# Reading a nanobody interface on an Austwickia protein

The starting design is a nanobody that sits against a mostly helical face of its target, an amidohydrolase-related domain-containing protein from Austwickia sp., possibly one domain of it.

Target: MNGYVLNDRAVVNAYGLIEDKRFVVGTDWDSSHPTPADQAAFLEAHSWDTFALWHLAVDEGAAEETMARHQFAVGDFTRVHRSALVRCVERARAGQHHVLEEAAQELLHRLDTKAGIDLGK

Starting nanobody: QVQLVESGGGLVQAGGSLRLSCAASGSISSLSSMGWYRQAPGKERELVAAIFISLSLTYYADSVKGRFTISRDNAKNTVYLQMNSLKPEDTAVYYCAALNLSVSKTYWGQGTQVTVSS

Numbering is sequential along each chain, not by an antibody scheme. The nanobody's CDR1 hydrogen-bonds to target E106, CDR2 spans the helices carrying target Y15 and E102, and CDR3 lies near target H109. From the framework, Y37 hydrogen-bonds to target R110, E44 pairs with target K21, and L47 rests against target Y15 and E19.

All structures and outcomes here are computed predictions, and real binding may differ. Each trial makes substitutions in the nanobody and is compared with the parent sequence, the best design so far.

## 1. What happens with L to E at position 57 and L to K at position 99?

The pair is predicted to destabilize the complex severely. In the parent sequence, L57 in CDR2 touches target D8 and V11, and L99 in CDR3 touches target H109. The variant has no reliable placement. Both sites trade a hydrophobic side chain for a charge, and E57 might repel D8, but the effects cannot be separated.

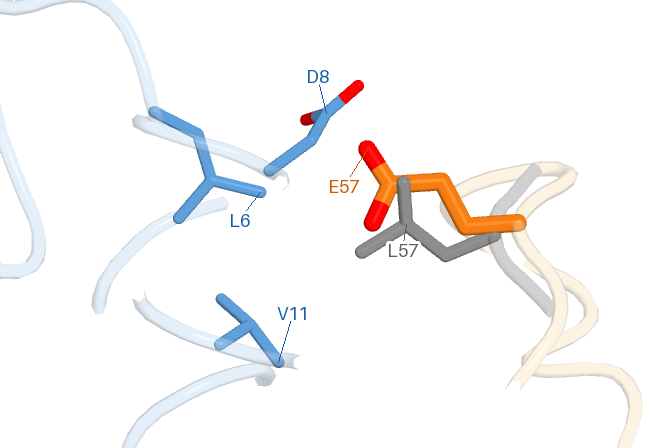
L to E at position 57, overlaid on the parent's pose near target L6, D8 and V11, with the old side chain gray, the new one orange and target residues blue. Dashes in these pictures mark polar contacts in a single prediction; the text counts only contacts that most of the models share.

## 2. How do S to D at position 54 and L to T at position 55 fare?

They come out far behind in the prediction. Originally, S54 hydrogen-bonds to target E102, while L55 covers target V99, E102 and A103. No dependable pose remains. Aspartate could repel E102, and threonine offers less nonpolar surface.

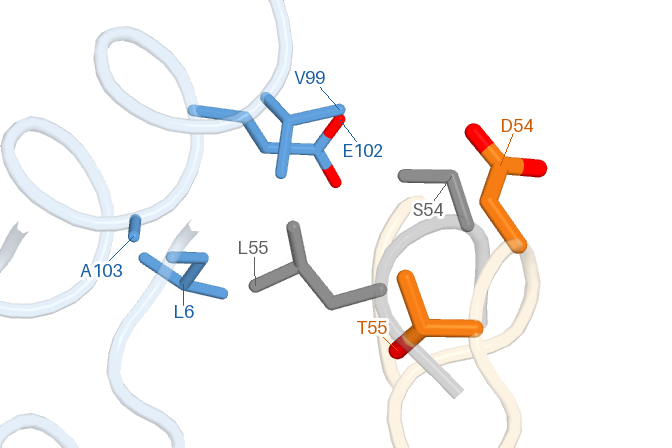
S to D at position 54 and L to T at position 55, overlaid on the parent's pose near target V99, E102 and A103.

## 3. What follows from F to G at position 52 and Y to V at position 59?

The modelled interaction gets much weaker. These CDR2 aromatics both meet target Y15, with F52 also reaching target E106 and Y59 reaching target G16. Removing both rings probably strips away important packing, though the variant's placement is too uncertain to confirm this.

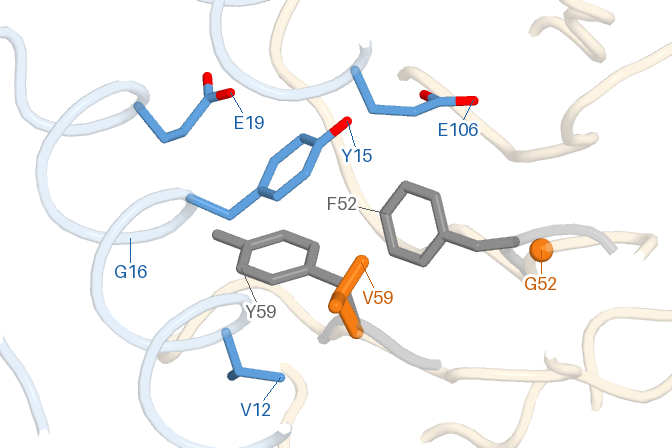
F to G at position 52 and Y to V at position 59, overlaid on the parent's pose near target Y15, G16 and E106.

## 4. What about L to V at position 55 with Y to L at position 59?

The calculation strongly disfavors this pair and finds no trustworthy pose. Both sites stay hydrophobic, so shape may matter: valine has less reach toward target V99 and A103, and leucine lacks a flat ring to lay against target Y15 and G16.

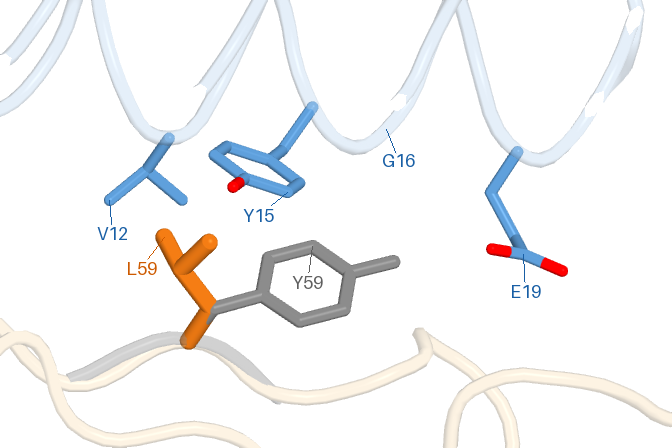
Y to L at position 59, overlaid on the parent's pose near target Y15 and G16.

## 5. What does S to R at position 104 do?

The prediction is essentially unchanged. S104 in CDR3 only grazes target H109 and L119, whereas arginine forms a salt bridge with target D112. The cost of shedding water and fixing a flexible side chain may offset that attraction. Serine stays.

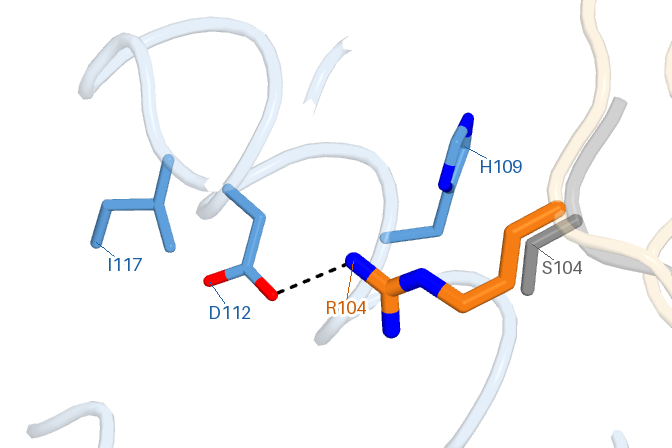
S to R at position 104, near target H109, D112 and I117.

## 6. How do Y to H at position 59 and L to P at position 101 compare?

This variant falls far behind in the prediction, without a credible pose. Histidine brings a smaller, more polar ring to the site facing target Y15 and G16. L101 normally lies against target Q105 and E106, and proline could shorten that reach and distort CDR3. Either might be responsible.

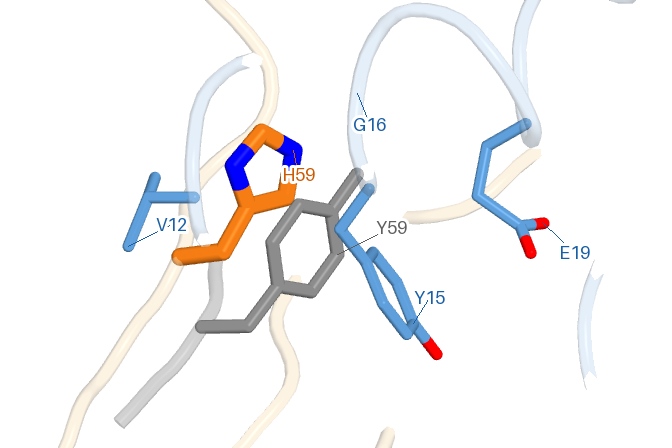
Y to H at position 59, near target Y15 and G16.

## 7. What is the effect of F to W at position 52?

This substitution alone is predicted to destabilize the complex greatly. F52 sits against target Y15 and E106, bridging two helices. With tryptophan the placement becomes unreliable, suggesting that the larger ring does not fit this space.

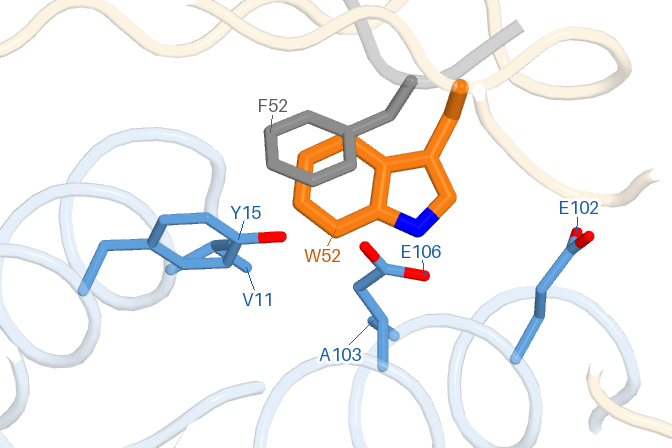
F to W at position 52, near target V11, Y15 and E106.

## 8. How does Y to F at position 59 fare?

The modelled interaction gets weaker. Phenylalanine still meets target Y15 and G16, so the contacts do not explain the loss. The missing hydroxyl is the only chemical difference, which suggests that it contributes, and the starting design remains the parent sequence.

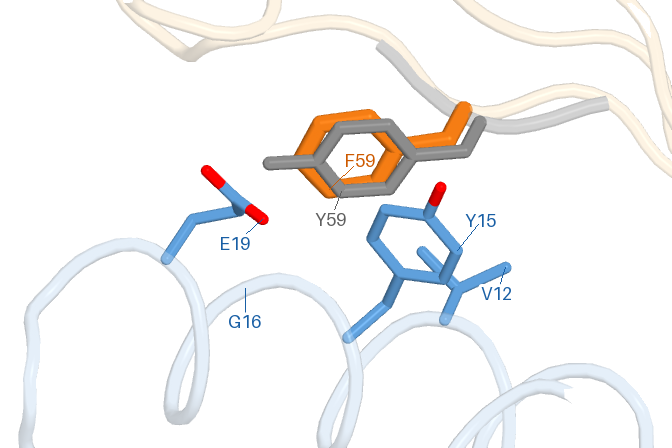
Y to F at position 59, near target Y15, G16 and E19.

## 9. What happens with T to D at position 106?

The calculation favors it, and D106 enters the parent sequence. At this CDR3 site, threonine and aspartate both hydrogen-bond to target H109. A carboxylate may be the better hydrogen-bond acceptor, and its charge may suit nearby target R110.

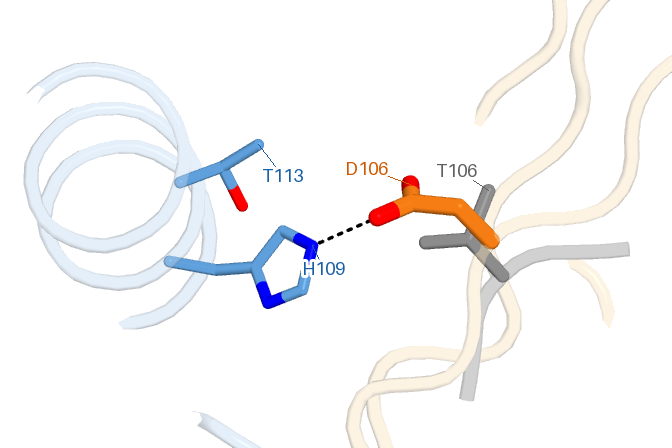
T to D at position 106, near target H109 and T113.

## 10. What comes of L to N at position 57 and Y to K at position 59?

The pair is heavily disfavored by the calculation, leaving no convincing pose. L57 had touched target D8 and V11, and Y59 target Y15 and G16. An amide and a flexible, charged chain are probably poor replacements for that packing.

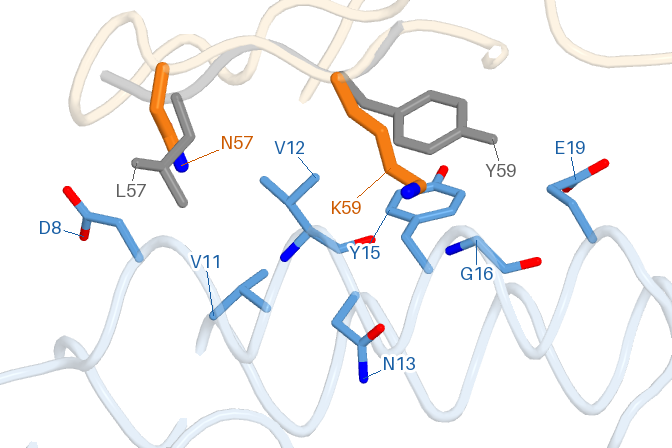
L to N at position 57 and Y to K at position 59, overlaid on the parent's pose near target D8, V11, Y15 and G16.

## 11. What about L to I at position 57 with V to I at position 103?

Together they are predicted to stabilize the complex, and both are carried forward. I57 keeps leucine's contacts with target D8 and V11, and the nanobody's F52 now reaches V11 too. Isoleucine's different branching may let CDR2 settle more closely. Position 103 in CDR3 has no lasting target contact with either residue.

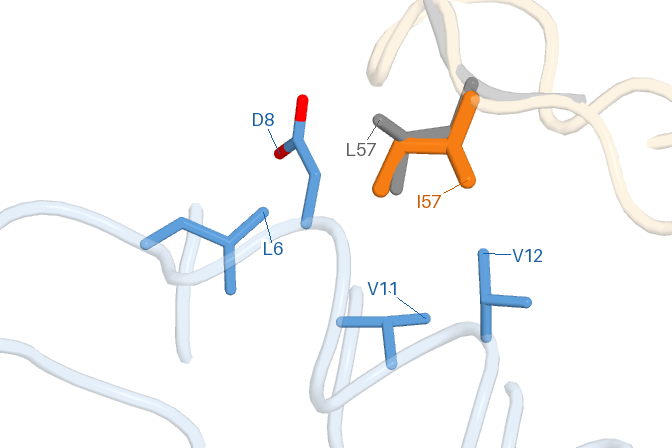
L to I at position 57, near target D8, V11 and V12.

## 12. What does I to V at position 103 do?

The prediction stays level, and neither side chain holds a contact with the target. Because this reversal leaves I57 in place, it points to position 57 as the source of the previous gain. The parent sequence retains I103.

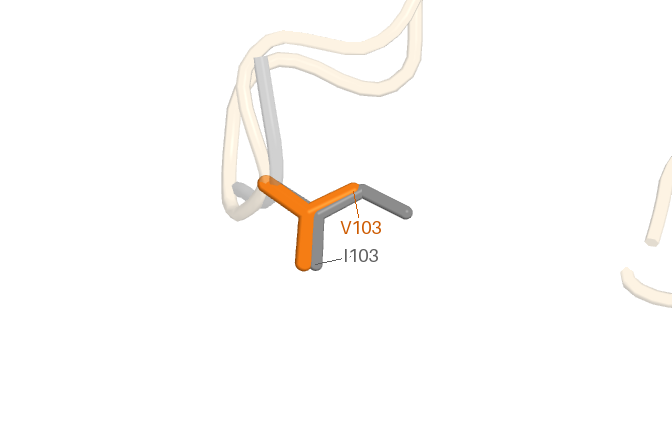
I to V at position 103, with no target residue close enough to draw.

## 13. How do S to V at position 54 and L to F at position 55 fare?

They come out behind in the prediction. V54 touches target E102 but cannot make serine's hydrogen bond. F55 adds target L6 and V99 to leucine's current contacts with E102 and A103, while the nanobody's F52 loses target V11. The broader coverage apparently fails to repay those losses.

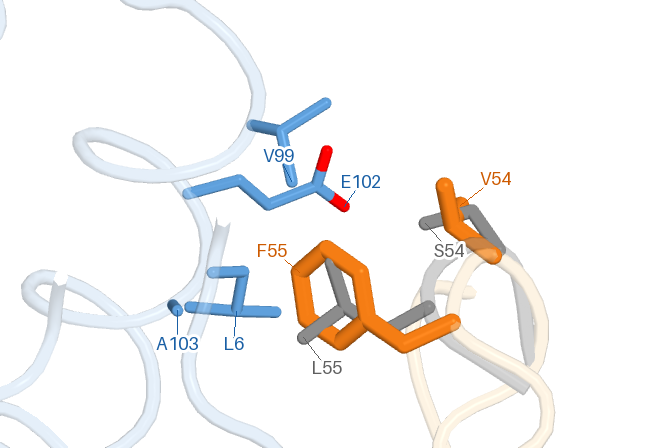
S to V at position 54 and L to F at position 55, near target L6, V99, E102 and A103.

## 14. What follows from D to T at position 106?

This reversal is predicted to destabilize the complex. In the current parent sequence, D106 hydrogen-bonds to target H109 and also forms a salt bridge with target R110. Threonine merely brushes H109. Together with trial 9, this supports an acidic residue here.

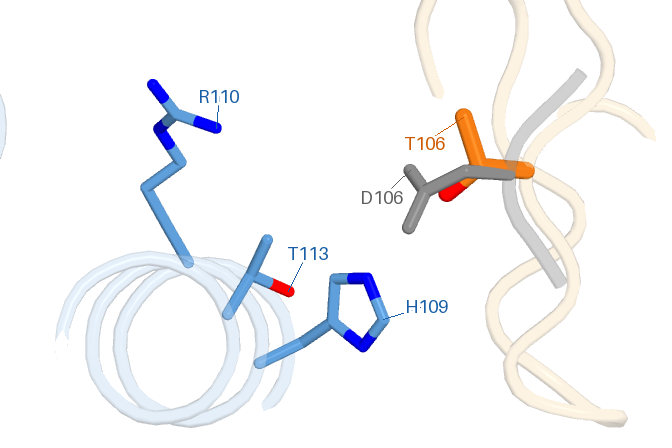
D to T at position 106, near target H109, R110 and T113.

## 15. What is the effect of L to F at position 99?

The calculation disfavors it. Phenylalanine keeps leucine's contact with target H109 and adds target E106, but the nanobody's L101 loses E106 and its F52 loses target V11. The ring may gain its contact by displacing its neighbors.

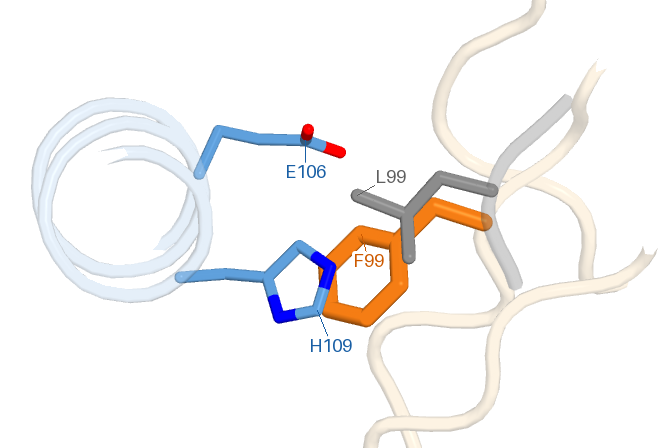
L to F at position 99, near target E106 and H109.

## 16. What happens with S to A at position 33 and L to W at position 99?

The modelled interaction becomes far weaker, and the pose is uncertain. Alanine lacks the hydroxyl that S33 in CDR1 offers to target E106. Tryptophan, in leucine's place against target H109, is bulkier still than phenylalanine. Lost hydrogen bonding, crowding or both could be the cause.

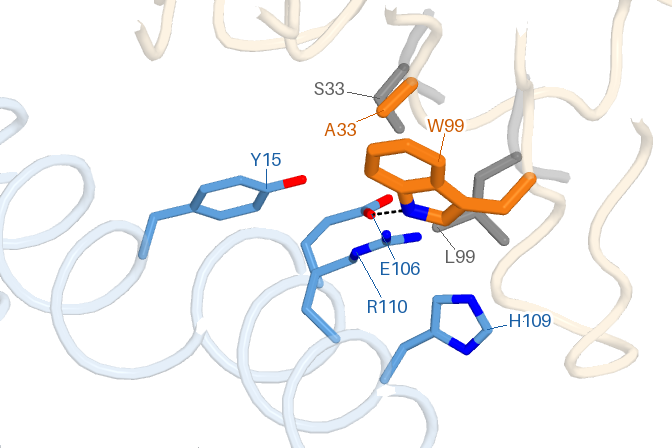
S to A at position 33 and L to W at position 99, near target E106, H109 and R110.

## 17. How do S to R at position 54 and S to R at position 104 compare?

The pair comes out ahead in the prediction, and both arginines join the parent sequence. R54 replaces serine's hydrogen bond to target E102 with a salt bridge and packing against that residue. R104 exchanges a faint touch on target H109 for a salt bridge with target D112. R104 alone was neutral in an earlier parent, which hints that R54 matters, but R54 is not tested alone.

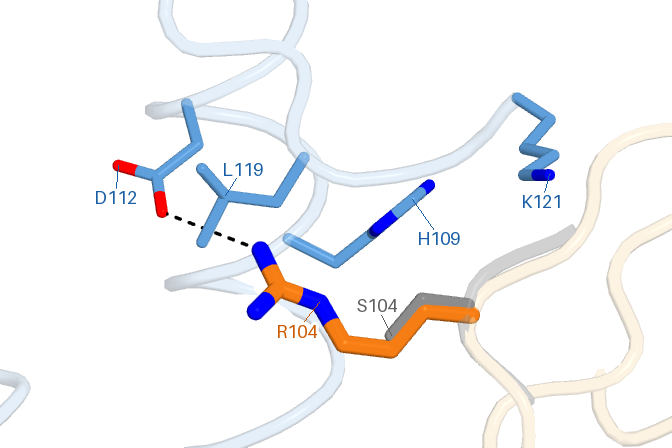
S to R at position 104, near target H109, D112 and L119.

## 18. What does L to F at position 31 do?

The calculation shows no real preference, so leucine stays. Neither residue at this CDR1 site engages the target consistently. Elsewhere, the nanobody's A50 picks up target Y15 and its L55 picks up target L6, without a predicted benefit.

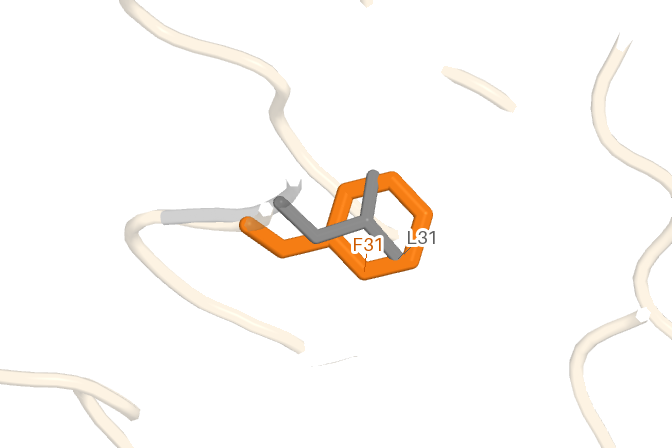
L to F at position 31, with no target residue close enough to draw.

## 19. What about M to V at position 34?

The modelled interaction is about as strong as before, and methionine stays. This CDR1 position has no persistent target contact either way. The nanobody's L55 again reaches target L6, to no clear effect.

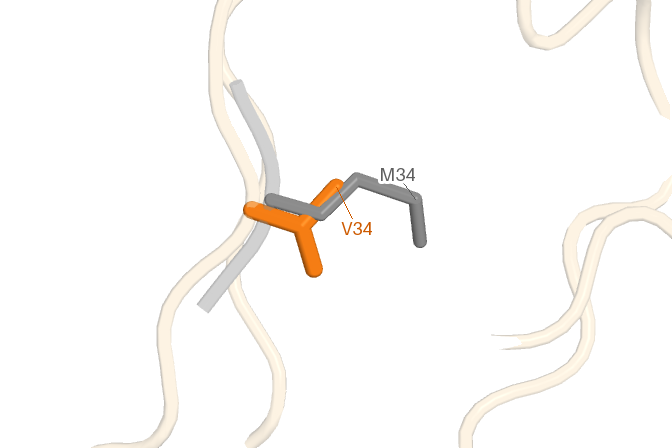
M to V at position 34, with no target residue close enough to draw.

## What this target wants from a binder

The best design is the one from trial 17. It carries R54, I57, I103, R104 and D106, comes out far ahead of the start in the prediction, and has a confidently modelled interface.

Final nanobody: QVQLVESGGGLVQAGGSLRLSCAASGSISSLSSMGWYRQAPGKERELVAAIFIRLSITYYADSVKGRFTISRDNAKNTVYLQMNSLKPEDTAVYYCAALNLSIRKDYWGQGTQVTVSS

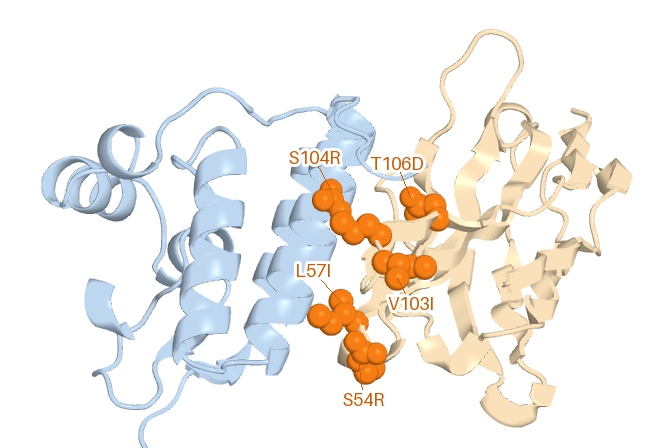
The whole final complex, with the target pale blue, the nanobody pale orange and the side chains that differ from the start as orange spheres.

The predictions favor closely fitted packing in CDR2: F52 and Y59 against target Y15, I57 against target D8 and V11, and L55 against target E102 and A103. In CDR3, they favor L99 against target H109.

Around that packing, they favor complementary polar groups: D106 beside target H109 and R110, and R54 and R104 together, facing target E102 and D112. The final design also keeps the hydrogen bonds from S32 and S33 to target E106, L101 against target Q105 and E106, and the framework contacts of Y37, E44 and L47, though none is tested alone.

The calculations argue against larger rings at positions 52 and 99 and against removing the hydroxyl of Y59. Paired substitutions that put small, polar or charged residues at the packing sites also fare badly, with individual blame unresolved. The substitutions tried at positions 31, 34 and 103, which lack lasting target contacts, make little predicted difference.